Student: What surface does this minibinder cover on its target, a DUF503 domain-containing protein from unclassified Acidobacteriota?

The target is: MLASGVIPGSQSLKEKRMVLKSVKDRVRNRFNVAVSELDYQDKWQKTLLGFVTLGPSSKHCGQTLDHIERMLDEDGRLLINRIKREELA

The starting binder is: GSNESEELKKLLKKADKAFKRFYKLLREELKKSLGDDKKKIKKIIKDMSKQLADNIKKAFPKKQAEAIIKKLNELLKKALKKVDND

A model of the two together, with the target as the first chain:
């Protein structure tokens, strides 16, 4: 899953990294998922996050990604403006 | 037992397909995003692969996890080589 968005309250790379670290840590703690920033590492208020999940079925993986999307949408520091999913197998 | 060996073979075949597609899509997205910054592209690929390996250790029995991670590491090496050749 690819998620792009903005961190509108961020005024430095340090503030952005703190927000993203918090988001990535929460997602990894709750779900069997790998996450990394794929672009915009040098932008204060923009991000592209890539997520990869493993599970017993495509339905289970889809449910995990649904929960992650909900968590991202509920985070008041992050505004997601685009989501794209790819099935790997 | 025979069922365990056959189930492992099915799992490894599915893992092989999934990891090949994962690395292809990840390389394509990173090339679009980061262009010719091969060092940064490889760092992200390695980081995502490490996280996947850690997650596989948690999700599967030890013997199955080791076999799946071996497959992941084989495909990681090929993906890093493809980054250098692009």
């Amino acid at each position: 899953m690819l998620a792009s968005g903005v961190i509108p309250g961020s005024q430095s790379l340090k503030e952005k990294r703190m927000v993203l670290k918090s988001v990535k840590d929460r997602v990894r703690n709750r779900f069997n998922v790998a996450v990394s920033e794929l672009d915009y590492q040098d932008k204060w208020q923009k991000t592209l996050l890539g997520f990869v999940t493993l599970g017993p079925s495509s339905k289970h993986c889809g449910q995990t990604l649904d929960h992650i999307e909900r968590m991202l949408d509920e985070d008041g520091r992050l505004l997601i403006n685009r989501i794209k999913r790819e099935e790997l197998a | 037992g025979s069922n365990e060996s056959e189930e492992l073979k099915k799992l490894l075949k599915k893992a092989d397909k999934a990891f090949k597609r994962f690395y292809k899509l990840l390389r394509e997205e990173l090339k679009k995003s980061l262009g010719d910054d091969k060092k940064k592209i490889k760092k992200i690929i390695k980081d995502m692969s490490k996280q996947l390996a850690d997650n596989i250790k948690k999700a599967f029995p030890k013997k199955q996890a080791e076999a799946i991670i071996k497959k992941l590491n084989e495909l990681l090496k090929k993906a890093l080589k493809k980054v250098d050749n692009d």

Tutor: Two binder helices lie across the target's strands and adjoining loops, covering a hydrophobic patch with a polar, partly acidic rim. Every structure and binding outcome here is a computational prediction, not a measurement.

Student: The binder's Leu30 rests against the target's Leu38. What does Leu30 to Asp do?

Tutor: The design ranks about the same, so leucine stays. Aspartate only grazes Leu38, but new contacts with the target's Asp39 and Ser36 may compensate.

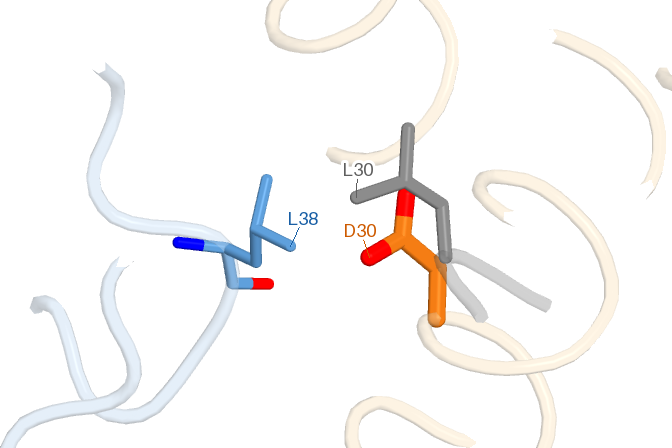
Leu30 to Asp beside target Leu38, with the old side chain gray, the new one orange and target residues blue. The close-ups each come from a single predicted structure, whose polar contacts are dashed; the text follows the consensus of the predictions, so the two can differ.

Student: And Phe60 to Tyr, in a binder loop with no steady target contact?

Tutor: That ranks better and is kept. Tyrosine adds a hydroxyl but also lacks a steady partner, so the contacts don't explain the gain.

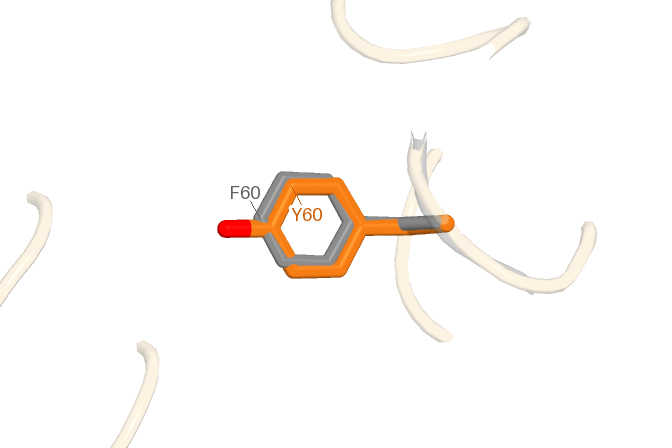
Phe60 to Tyr, with no target residue near enough to draw.

Student: What about Ser33 to Trp, where serine touches the target's Asp39?

Tutor: Predicted affinity falls sharply, and the binder can't be placed reliably. The rigid indole may be too bulky for this edge.

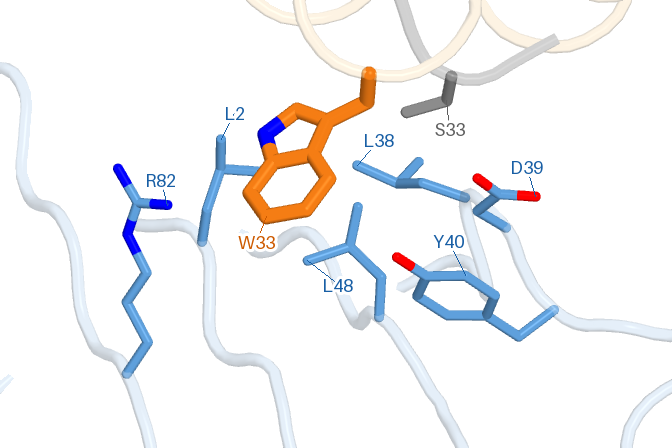
Ser33 to Trp, with target residues including Leu38, Asp39 and Leu48.

Student: The binder's Gln51 meets the target's Arg28 and Ala34 and hydrogen-bonds to its Val35 backbone. How does Gln51 to Tyr fare?

Tutor: It ranks far worse. No dependable binding arrangement emerges; tyrosine probably cannot reproduce the amide's bond to the strand.

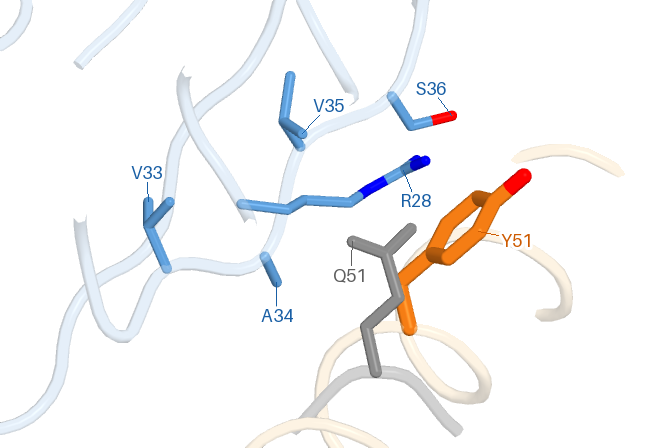
Gln51 to Tyr near target Arg28, Ala34 and Val35.

Student: What happens with Ile44 to Met, where isoleucine leans on the target's Leu38?

Tutor: The swap is predicted to destabilize the complex greatly. The binder's placement becomes uncertain, leaving no contacts to explain why.

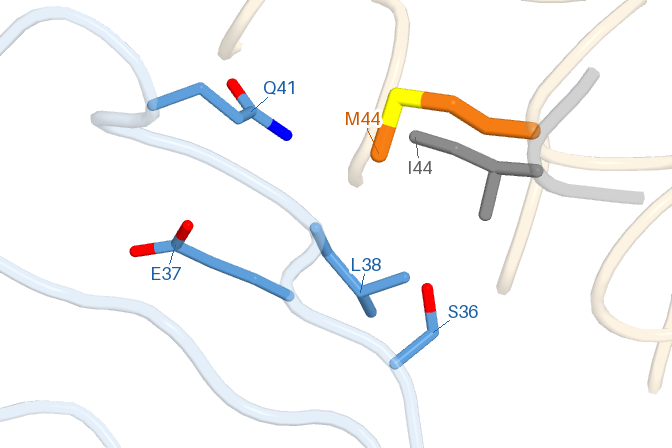
Ile44 to Met near target Ser36, Glu37, Leu38 and Gln41.

Student: The binder's Leu34 just brushes the target's Leu38, Asp39 and Gln41. What of Leu34 to Phe?

Tutor: The ranking hardly moves, and leucine remains. The ring settles against Leu38 and Gln41, but fuller contact here apparently adds little.

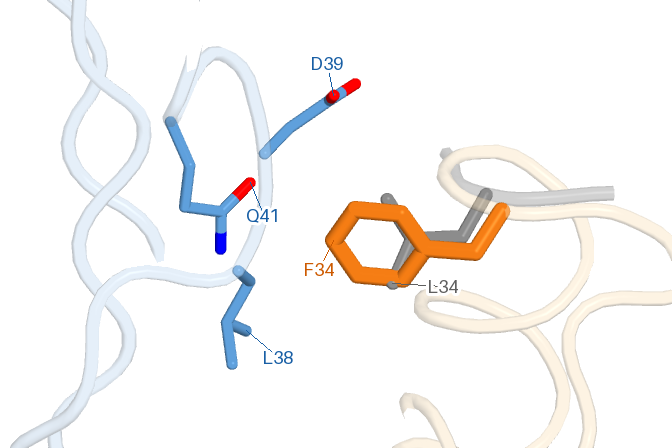
Leu34 to Phe beside target Leu38, Asp39 and Gln41.

Student: And Phe22 to Ile, where the ring lies against the target's Val52 and Leu88?

Tutor: That is predicted to diminish binding. Isoleucine reaches both residues, but the binder's Arg21 loses its salt bridge to the target's Glu86. The smaller side chain may shift how the helix sits.

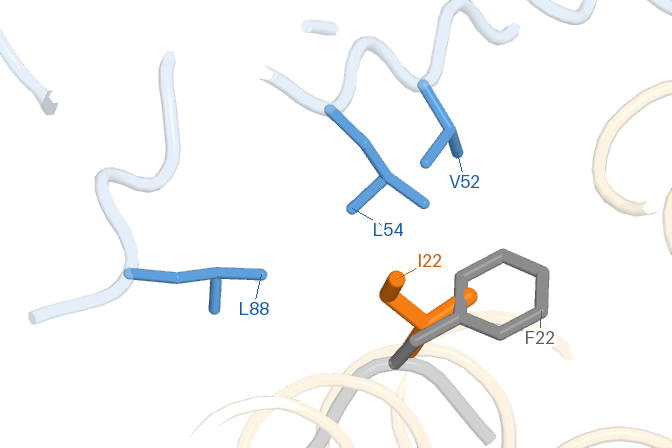
Phe22 to Ile near target Val52, Leu54 and Leu88.

Student: Back at the serine touching the target's Asp39, what does Ser33 to Lys do?

Tutor: Predicted affinity is about level, so serine stays. Lysine contacts the target's Asp39 and Leu48 without forming a salt bridge. Its flexibility may let it fit where tryptophan cannot.

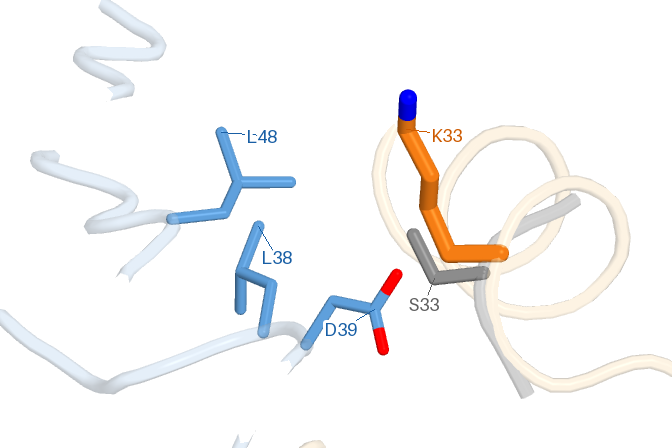
Ser33 to Lys beside target Leu38, Asp39 and Leu48.

Student: The binder's Asn55 hydrogen-bonds to the target's Asn32 and Val33 backbone. How about Asn55 to Val?

Tutor: Predicted affinity rises, and Val55 joins Tyr60 in the best design so far. Valine bonds to Asn32 through its backbone and nestles against the target's Asn32, Val33, Ala34 and Leu54, while the binder's Lys58 also reaches Asn32. A compact nonpolar group seems to suit this border of the hydrophobic patch.

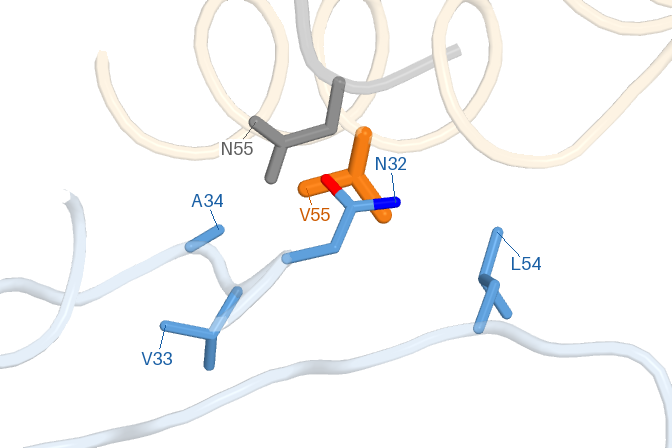
Asn55 to Val among target Asn32, Val33, Ala34 and Leu54.

Student: With valine against those four target residues, what follows from Val55 to Trp?

Tutor: The design ranks far lower, with no trustworthy placement. The site probably lacks room for so large a hydrophobic group.

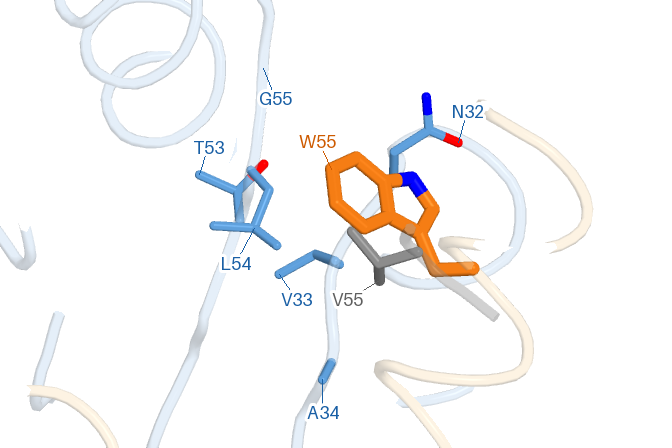
Val55 to Trp near target Asn32, Val33, Ala34 and Leu54.

Student: The binder's Ile44 now only skims the target's Ser36, Glu37, Leu38 and Gln41. What about Ile44 to Arg?

Tutor: It is predicted to diminish binding greatly. Arginine touches Leu38 and hydrogen-bonds to Gln41, while the binder's Lys40 loses contact with Gln41. That exchange hardly explains so large a drop.

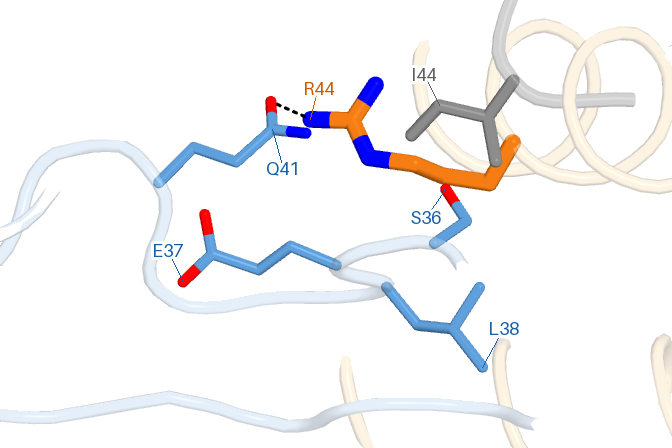
Ile44 to Arg beside target Ser36, Glu37, Leu38 and Gln41.

Student: And Leu52 to Trp, where leucine sits on the target's Val52 and Leu54?

Tutor: Predicted affinity falls steeply. Tryptophan keeps Val52 but trades Leu54 for the target's Leu88. The binder's Met48 loses Val52 and its Ile56 loses Leu54, suggesting that the bulk disrupts neighbouring packing.

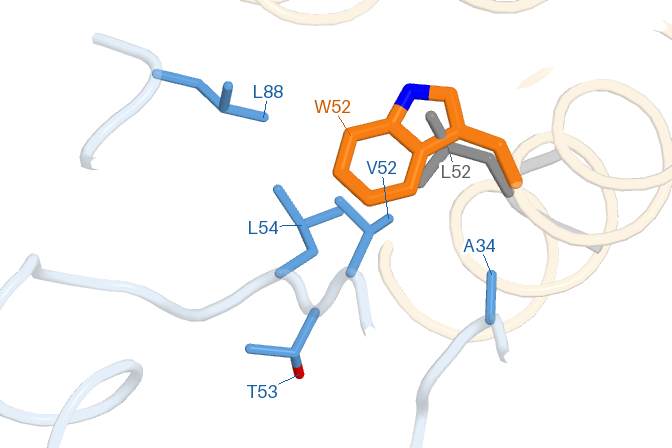
Leu52 to Trp near target Val52, Leu54 and Leu88.

Student: The binder's Arg27, on the first helix, has no lasting target contact. How does Arg27 to Phe do?

Tutor: It ranks higher and carries forward. Phenylalanine has no steady target contact either, but the binder's Tyr60 now meets the target's Gly55 and Pro56, while binder Met48 leaves target Val52. The benefit may be indirect, through the binder's own packing.

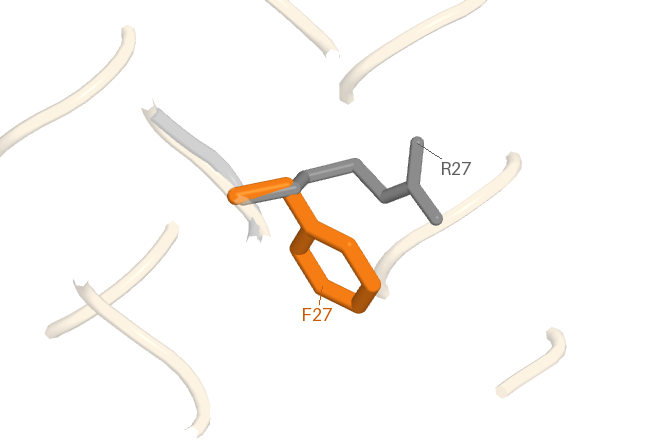
Arg27 to Phe, with no target residue within drawing range.

Student: What about Glu29 to Gln, where glutamate lies against the target's Leu38 and Leu48?

Tutor: This swap is predicted to boost binding and joins the best design so far. Both contacts persist, and the binder's Ser33 gains a hydrogen bond to the target's Asp39. Removing a negative charge near two leucines and an aspartate plausibly helps.

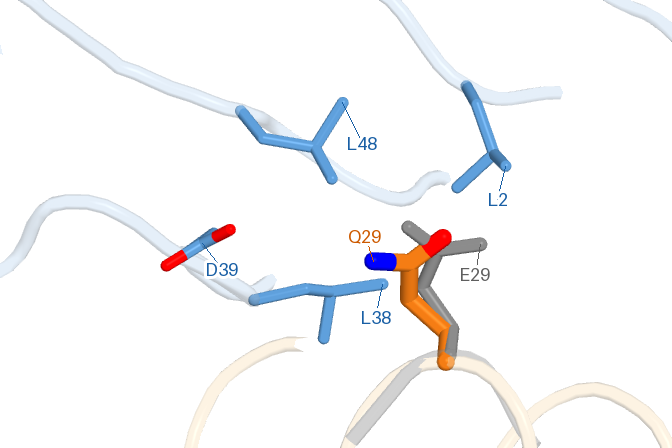
Glu29 to Gln among target Leu2, Leu38, Asp39 and Leu48.

Student: The binder's Phe19 contacts the target's Leu54. What does Phe19 to Met change?

Tutor: The ranking is essentially unchanged, so phenylalanine stays. Methionine scarcely reaches Leu54, suggesting that this contact is secondary.

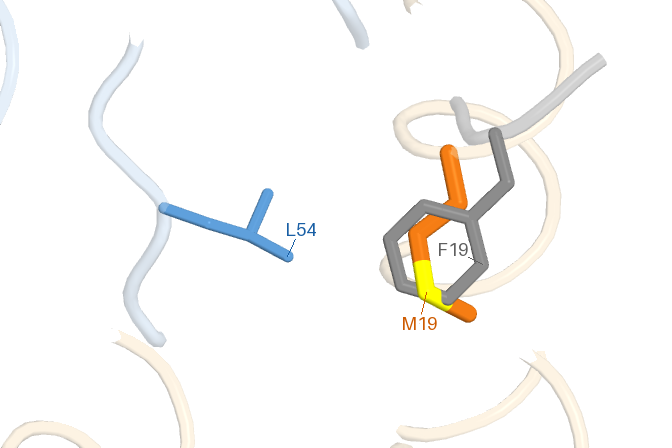
Phe19 to Met beside target Leu54.

Student: And Leu30 to Glu, with leucine still against the target's Leu38?

Tutor: Predicted affinity holds about steady, and the swap isn't kept. Glutamate maintains the contact, though the binder's Ser33 loses its bond to the Leu38 backbone. With both acids tolerated, this position seems not to need a hydrophobic residue.

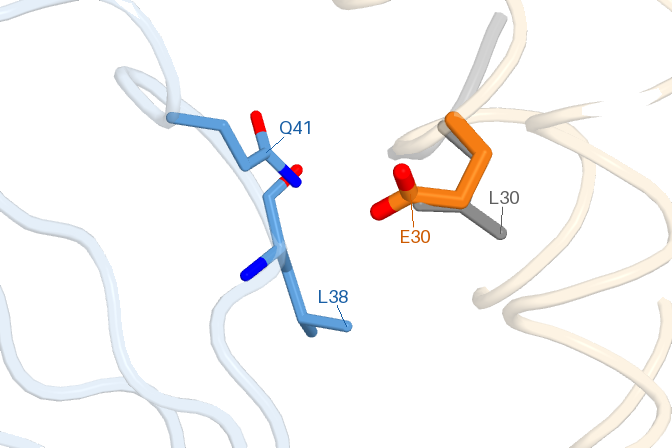
Leu30 to Glu near target Leu38 and Gln41.

Student: What of Ile44 to Tyr, where isoleucine still grazes the target's Ser36, Glu37, Leu38 and Gln41?

Tutor: It ranks about level, so isoleucine remains. Tyrosine rests on Gln41, while the binder's Leu30, Ser33 and Lys40 each lose a contact. Size alone seems not to explain the methionine and arginine results, although those swaps sit in different backgrounds.

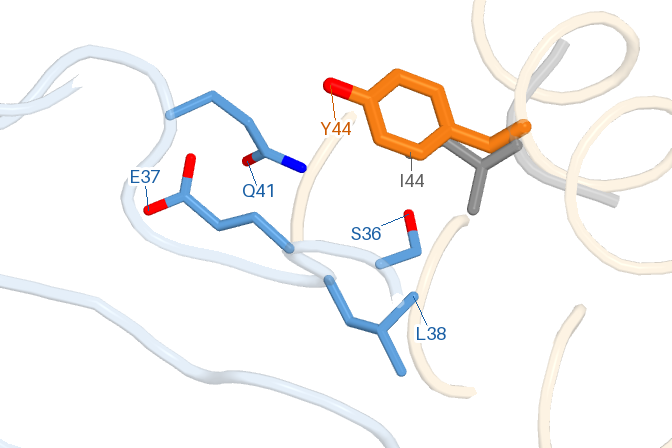
Ile44 to Tyr near target Ser36, Glu37, Leu38 and Gln41.

Student: The binder's Lys58, on the second helix, touches the target's Asn32. How does Lys58 to Pro fare?

Tutor: It ranks lower. Proline hardly reaches Asn32, and the binder's Phe19 and Tyr60 lose the target's Leu54 and Gly55, respectively. Lacking a backbone amide hydrogen, proline may distort the helix and the following loop.

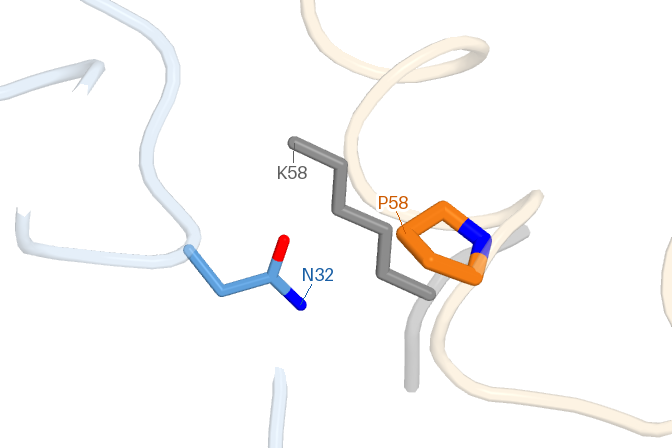
Lys58 to Pro beside target Asn32.

Student: Which design is best overall?

Tutor: The one combining Phe60 to Tyr, Asn55 to Val, Arg27 to Phe and Glu29 to Gln. It ranks far better than the start, with a confidently predicted interface.

Its sequence is: GSNESEELKKLLKKADKAFKRFYKLLFEQLKKSLGDDKKKIKKIIKDMSKQLADVIKKAYPKKQAEAIIKKLNELLKKALKKVDND

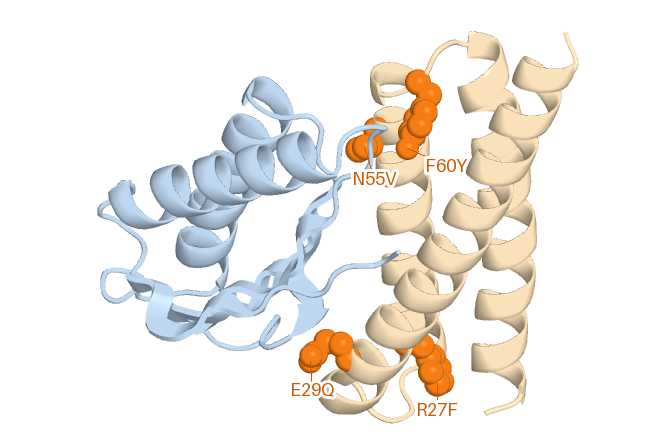
The final complex, with the target pale blue, the binder pale orange and side chains differing from the start as orange spheres.

Student: So what does this target want from a binder?

Tutor: The predictions favor fitted hydrophobic side chains over the target's Val52, Leu54 and Leu88: the binder's aromatic Phe22, medium-sized Leu52 and compact Val55. Around them, binder Gln51 bonds to the target's Val35 backbone, binder Tyr60 to its Gly55 backbone, and binder Arg21 pairs with its Glu86. Near the target's Asp39, they favor neutral Gln29 and a small or flexible residue at binder position 33, while Phe27 appears to help from outside the interface.

They argue against tryptophan at binder positions 33, 52 and 55, tyrosine at 51, isoleucine at 22, methionine or arginine at 44, and proline at 58. Positions 19, 30 and 34 look more tolerant, and an added contact alone need not raise predicted affinity.